Designing a minibinder against a cyclic nucleotide-binding domain protein

A methionine lies at the centre of a largely helical site on this target, a cyclic nucleotide-binding domain-containing protein from Actinomycetota. The starting binder, 68 residues long, lays two helices across it. All structures and binding verdicts here come from prediction, not measurement.

Target sequence: MEDPAVGMSALESMPLFAGVPQHDLQNVLKLGEIRSYEPGGSIVERGDPADALYIILRGVAEVEVGGRQHSMKQGEFFGEMGVITGKKRTATVTATERVDALRIGAQELENFLLHQPQVTLAMMKSLVERLREVQARIDAWAGVW

Starting binder: MSRAARRAADERRLRRMLRELKRAIARDYDALADPDIDEEERDRLEQEVIRRAERLARAQREVRRRYR

The two are predicted to dock like this:
């Protein structure tokens, strides 16, 4: 990532960070490590230990959930469930074009959440909603008969 | 008790609350695989996560005020 404004634009676009001052968002960008992936490269693989959250700063990735492919783009994040629950990765996330992603390790995420109450609450609400969506897909699959 | 000791105790409390929140999320996650769980129990698990997140956020703000 050669342009820090692109990383900031990605963070500013996230509902997760709504209401977070720009100064604190700059600290989020410094909190992690930016990694780049070529098309076809795996960012995380199913079955791997979940040791980090990823935020897409640039590019597009995709994941298969419940037999469906879902695209993820700038400003979307993933991997938080495993970090928070201690479960292994449940899906493989693959870059479909060049991706720059901010990787935030589990301990760094915990320390950040302890000092950002609005982000903590927003992330937990997002997690609950994501779990409801997964459950609804499981229920629909079982009723395909 | 020194200011540093009070701050350390507050940080330990916040970390404990976060661990409890993580456990609540893990229970909600595990419910995805439970064939006996009904919608009422799922709602209860979800509300527990939100309630704990709200309590943690309130505690975080209170600690921040105390030391700033």
């Amino acid at each position: 990532m050669e342009d820090p404004a692109v990383g900031m634009s990605a963070l500013e676009s996230m509902p997760l960070f709504a209401g977070v001052p720009q100064h604190d968002l700059q600290n989020v960008l410094k909190l992690g490590e930016i990694r780049s992936y070529e098309p076809g490269g795996s960012i995380v693989e199913r079955g791997d230990p979940a040791d980090a959250l990823y935020i897409i700063l640039r590019g597009v990735a995709e994941v298969e959930v419940g037999g469906r492919q879902h695209s993820m783009k700038q400003g979307e994040f993933f991997g938080e469930m495993g970090v928070i629950t201690g479960k292994k990765r449940t899906a493989t996330v693959t870059a479909t074009e060049r991706v720059d992603a901010l990787r935030i390790g589990a301990q760094e995420l915990e320390n950040f959440l302890l000092h950002q109450p609005q982000v903590t609450l927003a992330m937990m609400k997002s997690l609950v909603e994501r779990l409801r969506e997964v459950q609804a897909r499981i229920d629909a699959w079982a009723g395909v008969w | 008790m020194s200011r540093a000791a009070r701050r350390a105790a507050d940080e330990r409390r916040l970390r404990r609350m976060l661990r409890e929140l993580k456990r609540a999320i893990a229970r909600d996650y595990d419910a995805l695989a439970d064939p006996d769980i009904d919608e009422e129990e799922r709602d209860r698990l979800e509300q527990e996560v939100i309630r704990r997140a709200e309590r943690l956020a309130r505690a975080q703000r209170e600690v921040r005020r105390r030391y700033r």

That methionine is the target's Met124. Below, residues numbered above 80 belong to the target, and the rest to the binder. Each round mutates the current lead, initially the starting binder, and is compared with it.

1. Problem: What follows from Ala53Gln and Gln60Ala, both in the second helix? Solution: Predicted affinity falls sharply, and no reliable pose emerges. Ala53 lies against Met124, while Gln60 hydrogen-bonds to the backbone of Leu113 and Leu114. Crowding at the first position or lost contact at the second could be responsible.

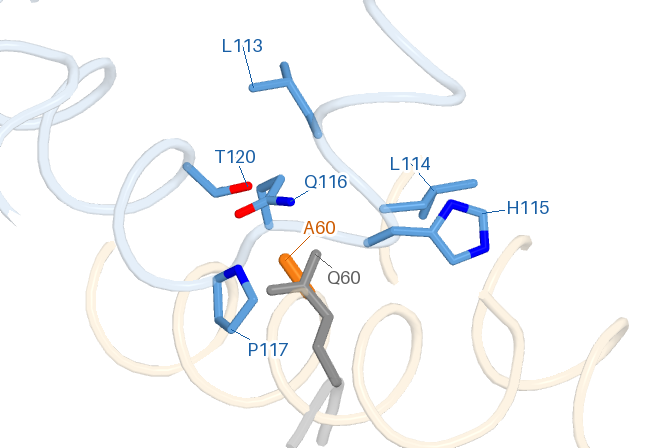
Gln60Ala, overlaid on the earlier pose near Leu113, Leu114 and Pro117, with the old side chain gray, the new one orange and target residues blue. Throughout, dashed lines are the polar contacts of just the one model drawn; some don't hold up in repeat predictions, and the text doesn't count them.

2. Problem: How do Glu11Leu and Asp30Glu in the first helix fare? Solution: The modelled interface deteriorates severely, leaving the binder's placement uncertain. Glu11 only grazes His115, and Asp30 forms a salt bridge with Lys87. Glutamate preserves that charge, so these contacts hardly explain the collapse.

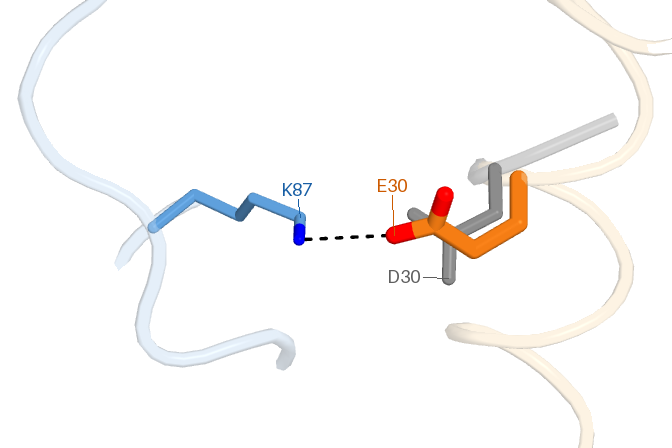
Asp30Glu beside the target's Lys87.

3. Problem: What do Ala57Gly and Arg61Thr do in the second helix? Solution: Predicted affinity falls steeply, with no dependable pose. Both original residues rest on Pro117. Their replacements offer less surface and favor helices less, which may undermine this patch.

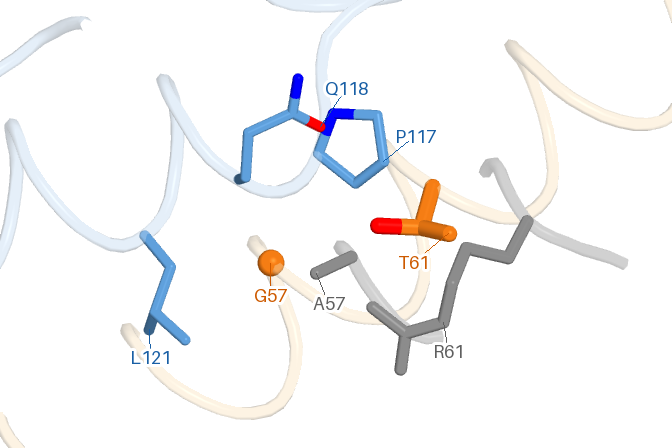
Ala57Gly and Arg61Thr, overlaid on the earlier pose near Pro117 and Leu121.

4. Problem: Consider Leu18Phe in the first helix and Leu32Val in the connecting loop. What happens? Solution: Predicted affinity rises, and this pair becomes the current lead. Phe18 keeps leucine's contacts with Glu110 and Leu114 and also reaches Leu113. Val32 adds Leu131 to Val134 and Gln135. Broader nonpolar packing plausibly outweighs the loss of Arg15's hydrogen bond to Asn111, though neither mutation can be credited alone.

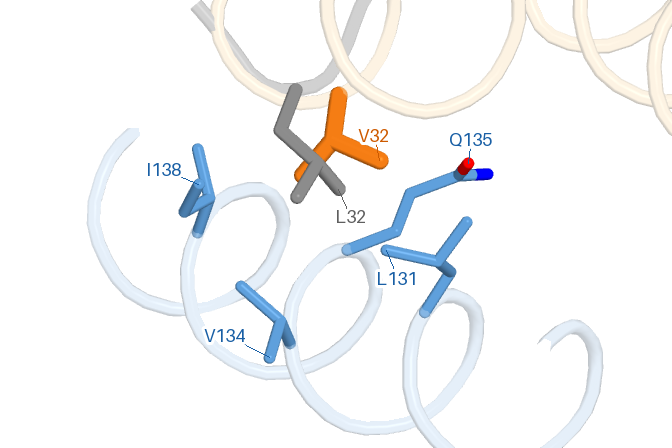
Leu32Val near Leu131, Val134 and Gln135.

5. Problem: What is the effect of Val32Ala with Leu56Ile in the second helix? Solution: The modelled interface deteriorates. Ala32 retains Leu131 but loses Val134 and Gln135, and Ile56 gives up leucine's faint touch on Thr120. Reduced packing is a possible cause.

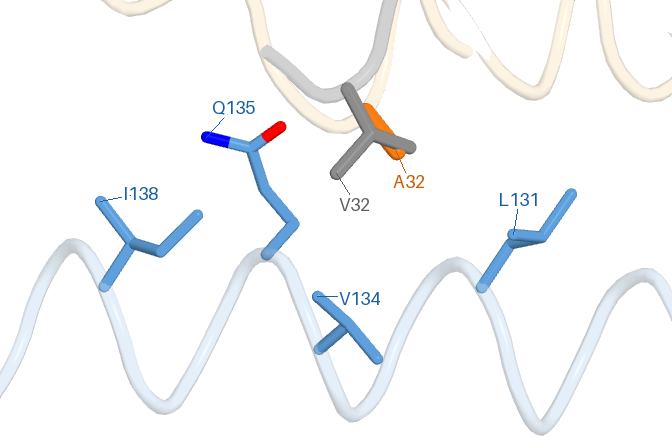
Val32Ala near Leu131, Val134 and Gln135.

6. Problem: How does the binder respond to Tyr29Trp in the first helix and Arg64Tyr in the second? Solution: Predicted affinity falls. Trp29 trades Thr85 for Thr90 and Leu131. Tyr64 hydrogen-bonds to His115 and the Leu114 backbone, where arginine made only glancing contact. These apparent gains leave the decline unexplained.

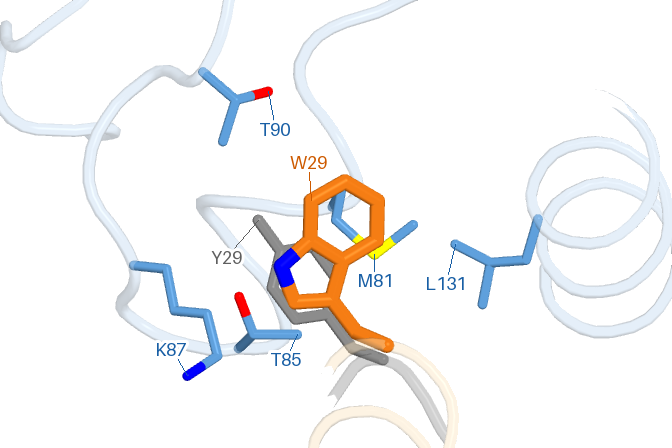
Tyr29Trp among Met81, Thr85, Lys87, Thr90 and Leu131.

7. Problem: What comes of Leu21Ala and Glu54Met, one in each helix? Solution: Predicted affinity holds about steady, so the current lead stays. Position 21 loosens its contact with Met124, as does position 54 with Leu121. Phe18 now reaches Met124, perhaps compensating.

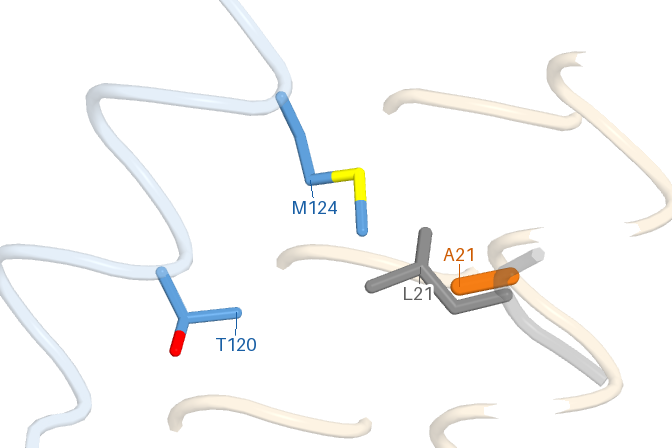
Leu21Ala beside Thr120 and Met124.

8. Problem: Where do Glu11Asp and Leu56Met leave the design? Solution: The modelled interface is essentially unchanged in quality, and neither is kept. The shorter Asp11 loses the hydrogen bond that Glu11 makes to His115 in the current lead, while Met56 gains packing on Leu114. The effects may cancel, or both may be minor.

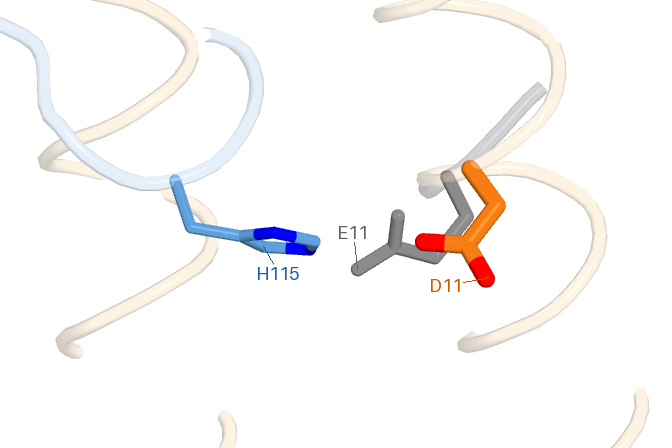
Glu11Asp near the target's His115.

9. Problem: What results when Arg64Tyr is paired with Leu56Thr? Solution: Predicted affinity falls. Both original residues merely brush the target, and neither replacement holds a stable contact. Glu11 also loses its bond to His115. Tyrosine's bonds from round 6 do not recur, suggesting they are unreliable.

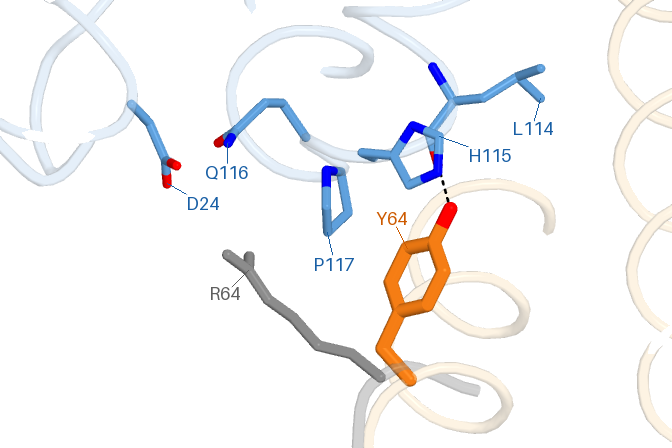
Arg64Tyr near Leu114, His115 and Gln116.

10. Problem: How about Tyr29Phe with Arg64Thr? Solution: Predicted affinity stays roughly level, and the current lead stands. Phe29 keeps Met81 and Lys87 but loses Thr85, while Thr64 makes no lasting contact. Both the tyrosine hydroxyl and the long arginine appear dispensable.

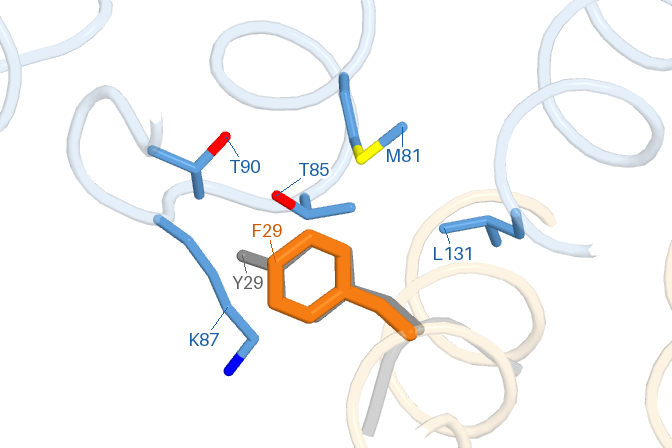
Tyr29Phe near Met81, Thr85 and Lys87.

11. Problem: What do Arg15Leu and Phe18Ser do in the first helix? Solution: The modelled interface deteriorates drastically, and no trustworthy pose remains. Both original residues lie on Leu114, with Phe18 also covering Glu110 and Leu113. Small, polar serine probably leaves this patch uncovered, although Leu15 may contribute.

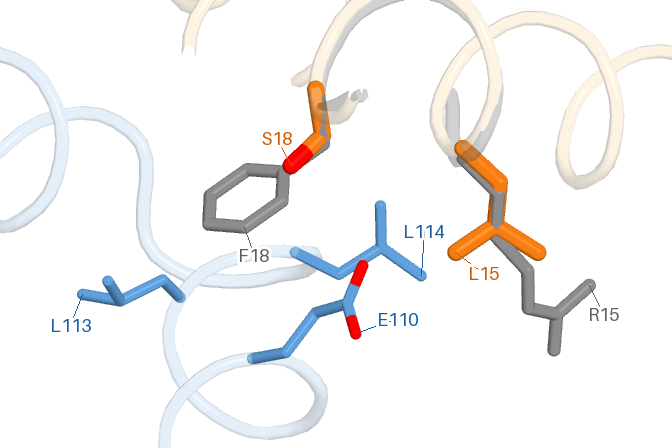
Phe18Ser and Arg15Leu near Glu110, Leu113 and Leu114.

12. Problem: What follows from Ile25Val in the first helix together with Arg64Lys? Solution: The modelled interface improves, making this the current lead. Val25 keeps Ile84 and Leu127 but releases Met124, which Val49 now contacts. Lys64 has no steady partner, and the Ala33 backbone gains a hydrogen bond to Gln135. The smaller valine may let the helices settle differently, but its effect is not isolated.

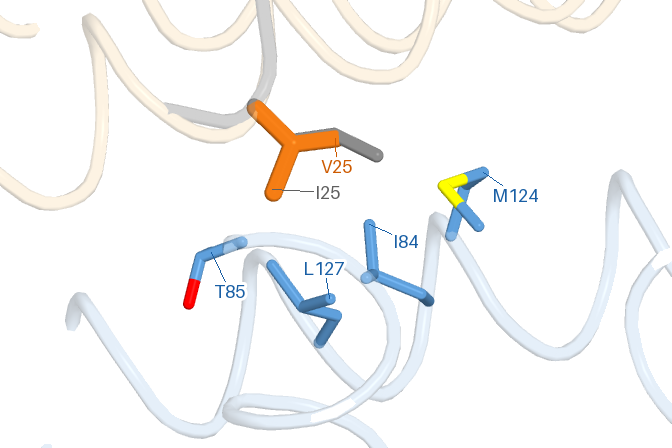
Ile25Val among Ile84, Met124 and Leu127.

13. Problem: How do Glu11Ile and the loop mutation Ala33Pro fare? Solution: Predicted affinity falls a long way. Ile11 cannot make glutamate's hydrogen bond to His115. Pro33 loses the backbone bond to Gln135 and only skims Ile138. Proline lacks an amide hydrogen and restricts the backbone, and round 8 tolerated losing the His115 bond, so the loop is a reasonable suspect.

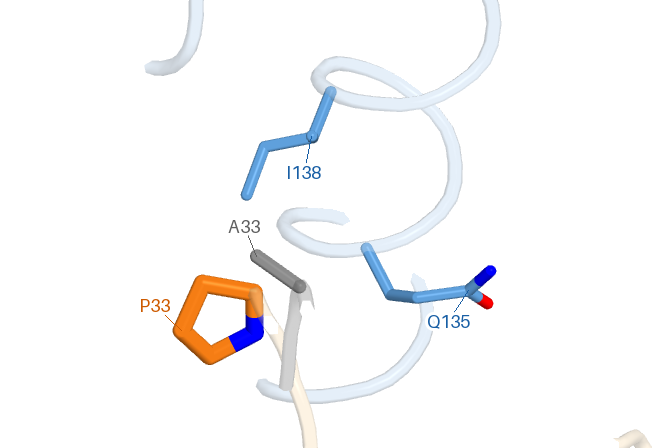
Ala33Pro near Gln135 and Ile138.

14. Problem: What happens with Phe18Glu and Val25Glu? Solution: Predicted affinity falls dramatically, and the binder has no convincing placement. Phe18 covers Leu113 and Leu114, and Val25 meets Ile84 and Leu127. Burying charge against these nonpolar residues is likely costly, and the target's Glu110 could repel Glu18.

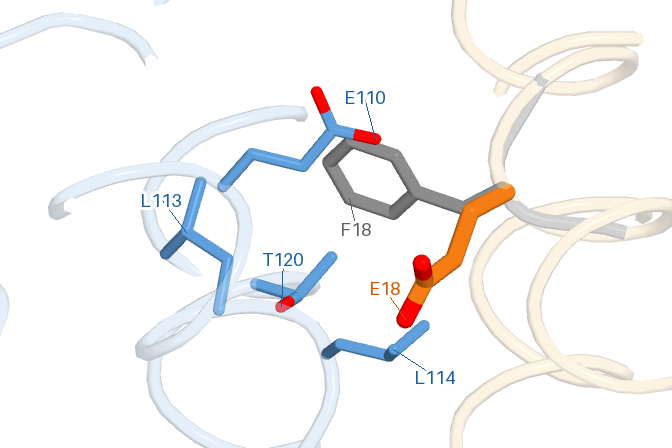
Phe18Glu, overlaid on the earlier pose near Glu110, Leu113 and Leu114.

15. Problem: What is the result of Leu21Met with Gln60Met? Solution: Predicted affinity rises, and both mutations enter the current lead. Met21 keeps Met124 and adds Thr120. Met60 retains Leu114 and Pro117 while exchanging His115 for Thr120. Flexible nonpolar chains from both helices now meet on that threonine, plausibly filling the space better.

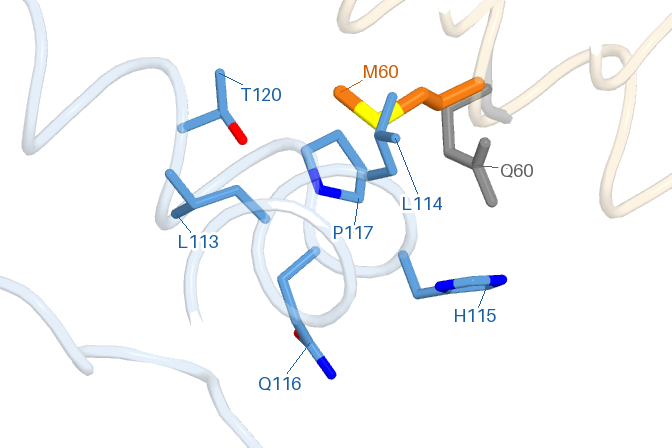
Gln60Met near Leu114, Pro117 and Thr120.

16. Problem: What do Asp30Leu and Val32Tyr do around the start of the loop? Solution: The modelled interface deteriorates. Leu30 cannot maintain the salt bridge with Lys87. Tyr32, despite its size, touches only Leu131, as valine now does, and Tyr29 loses that same residue. The missing charge pair or the added bulk could be the cause.

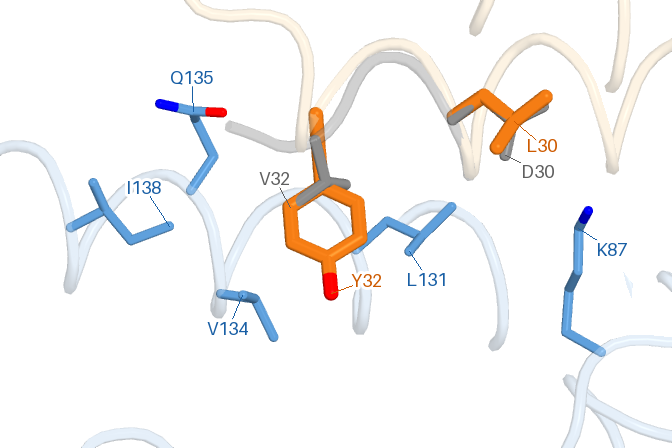
Val32Tyr and Asp30Leu near Leu131 and Lys87.

17. Problem: How does the first helix respond to Leu14Tyr and Met21Thr? Solution: Predicted affinity falls heavily. Tyr14 presses on Leu114, which leucine only grazed, while Thr21 keeps Met124 but loses Thr120. Since alanine at 21 was tolerated earlier, shortening alone seems insufficient. Threonine's weak helix preference or tyrosine's bulk may matter.

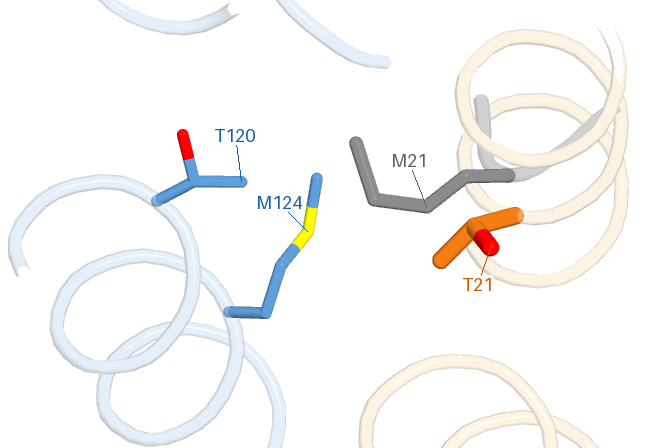
Met21Thr beside Thr120 and Met124.

18. Problem: What comes of Leu14Trp with Glu46Asp in the second helix? Solution: The modelled interface deteriorates greatly. Trp14, like leucine, scarcely meets Leu114, and Asp46 preserves the packing on Val128 and the salt bridge with Arg132. Met60 loses Thr120, but the contacts explain little. With round 17, this casts suspicion on large rings at 14.

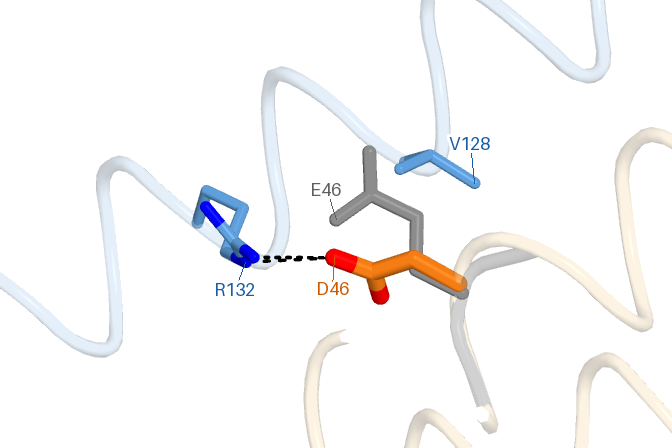
Glu46Asp beside Val128 and Arg132.

19. Problem: What is the effect of Val25Ala with Arg68Ala at the binder's C-terminus? Solution: Predicted affinity scarcely moves, and the current lead is retained. Ala25 replaces valine's packing on Ile84 with light touches there and nearby. Position 68 has no steady contact either way. A small side chain apparently suffices at 25.

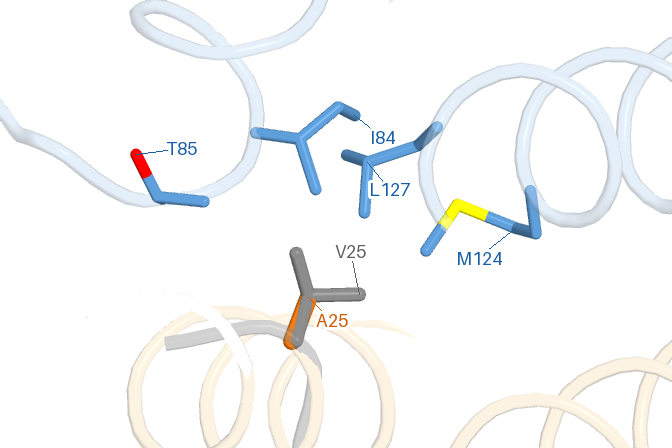
Val25Ala among Ile84, Thr85, Met124 and Leu127.

The best design comes from round 15 and carries Leu18Phe, Leu21Met, Ile25Val, Leu32Val, Gln60Met and Arg64Lys. Its predicted affinity is far above the starting binder's, and its interface is modelled with confidence.

Final binder: MSRAARRAADERRLRRMFREMKRAVARDYDAVADPDIDEEERDRLEQEVIRRAERLARAMREVKRRYR

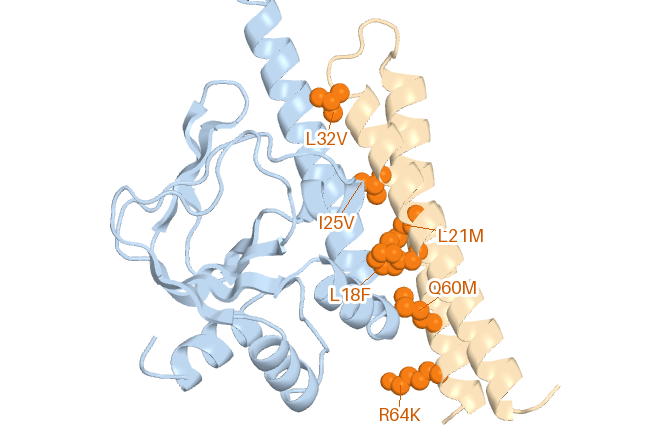
The final complex, with the target pale blue, the binder pale orange and side chains that differ from the start as orange spheres.

The predictions favor nonpolar coverage of the target from Leu113 through Met124 to Leu131. That means phenylalanine at binder position 18 against Leu113 and Leu114, and methionines at 21 and 60 around Thr120. Small nonpolar residues suit 25 against Ile84, 53 against Met124 and 57 against Pro117. Valine suits 32 beside Leu131, and tyrosine or phenylalanine suits 29 over Met81. Around this core, the best model pairs Lys22 with Glu110, Asp30 with Lys87, and Glu39, Asp43 and Glu46 with Arg132.

The predictions disfavor serine at 18, glutamate at 18 and 25, large rings at 14, tyrosine at 64, nonpolar residues at 11, proline at 33 and glycine at 57. Because every mutation was tested with a partner, these preferences remain inferences.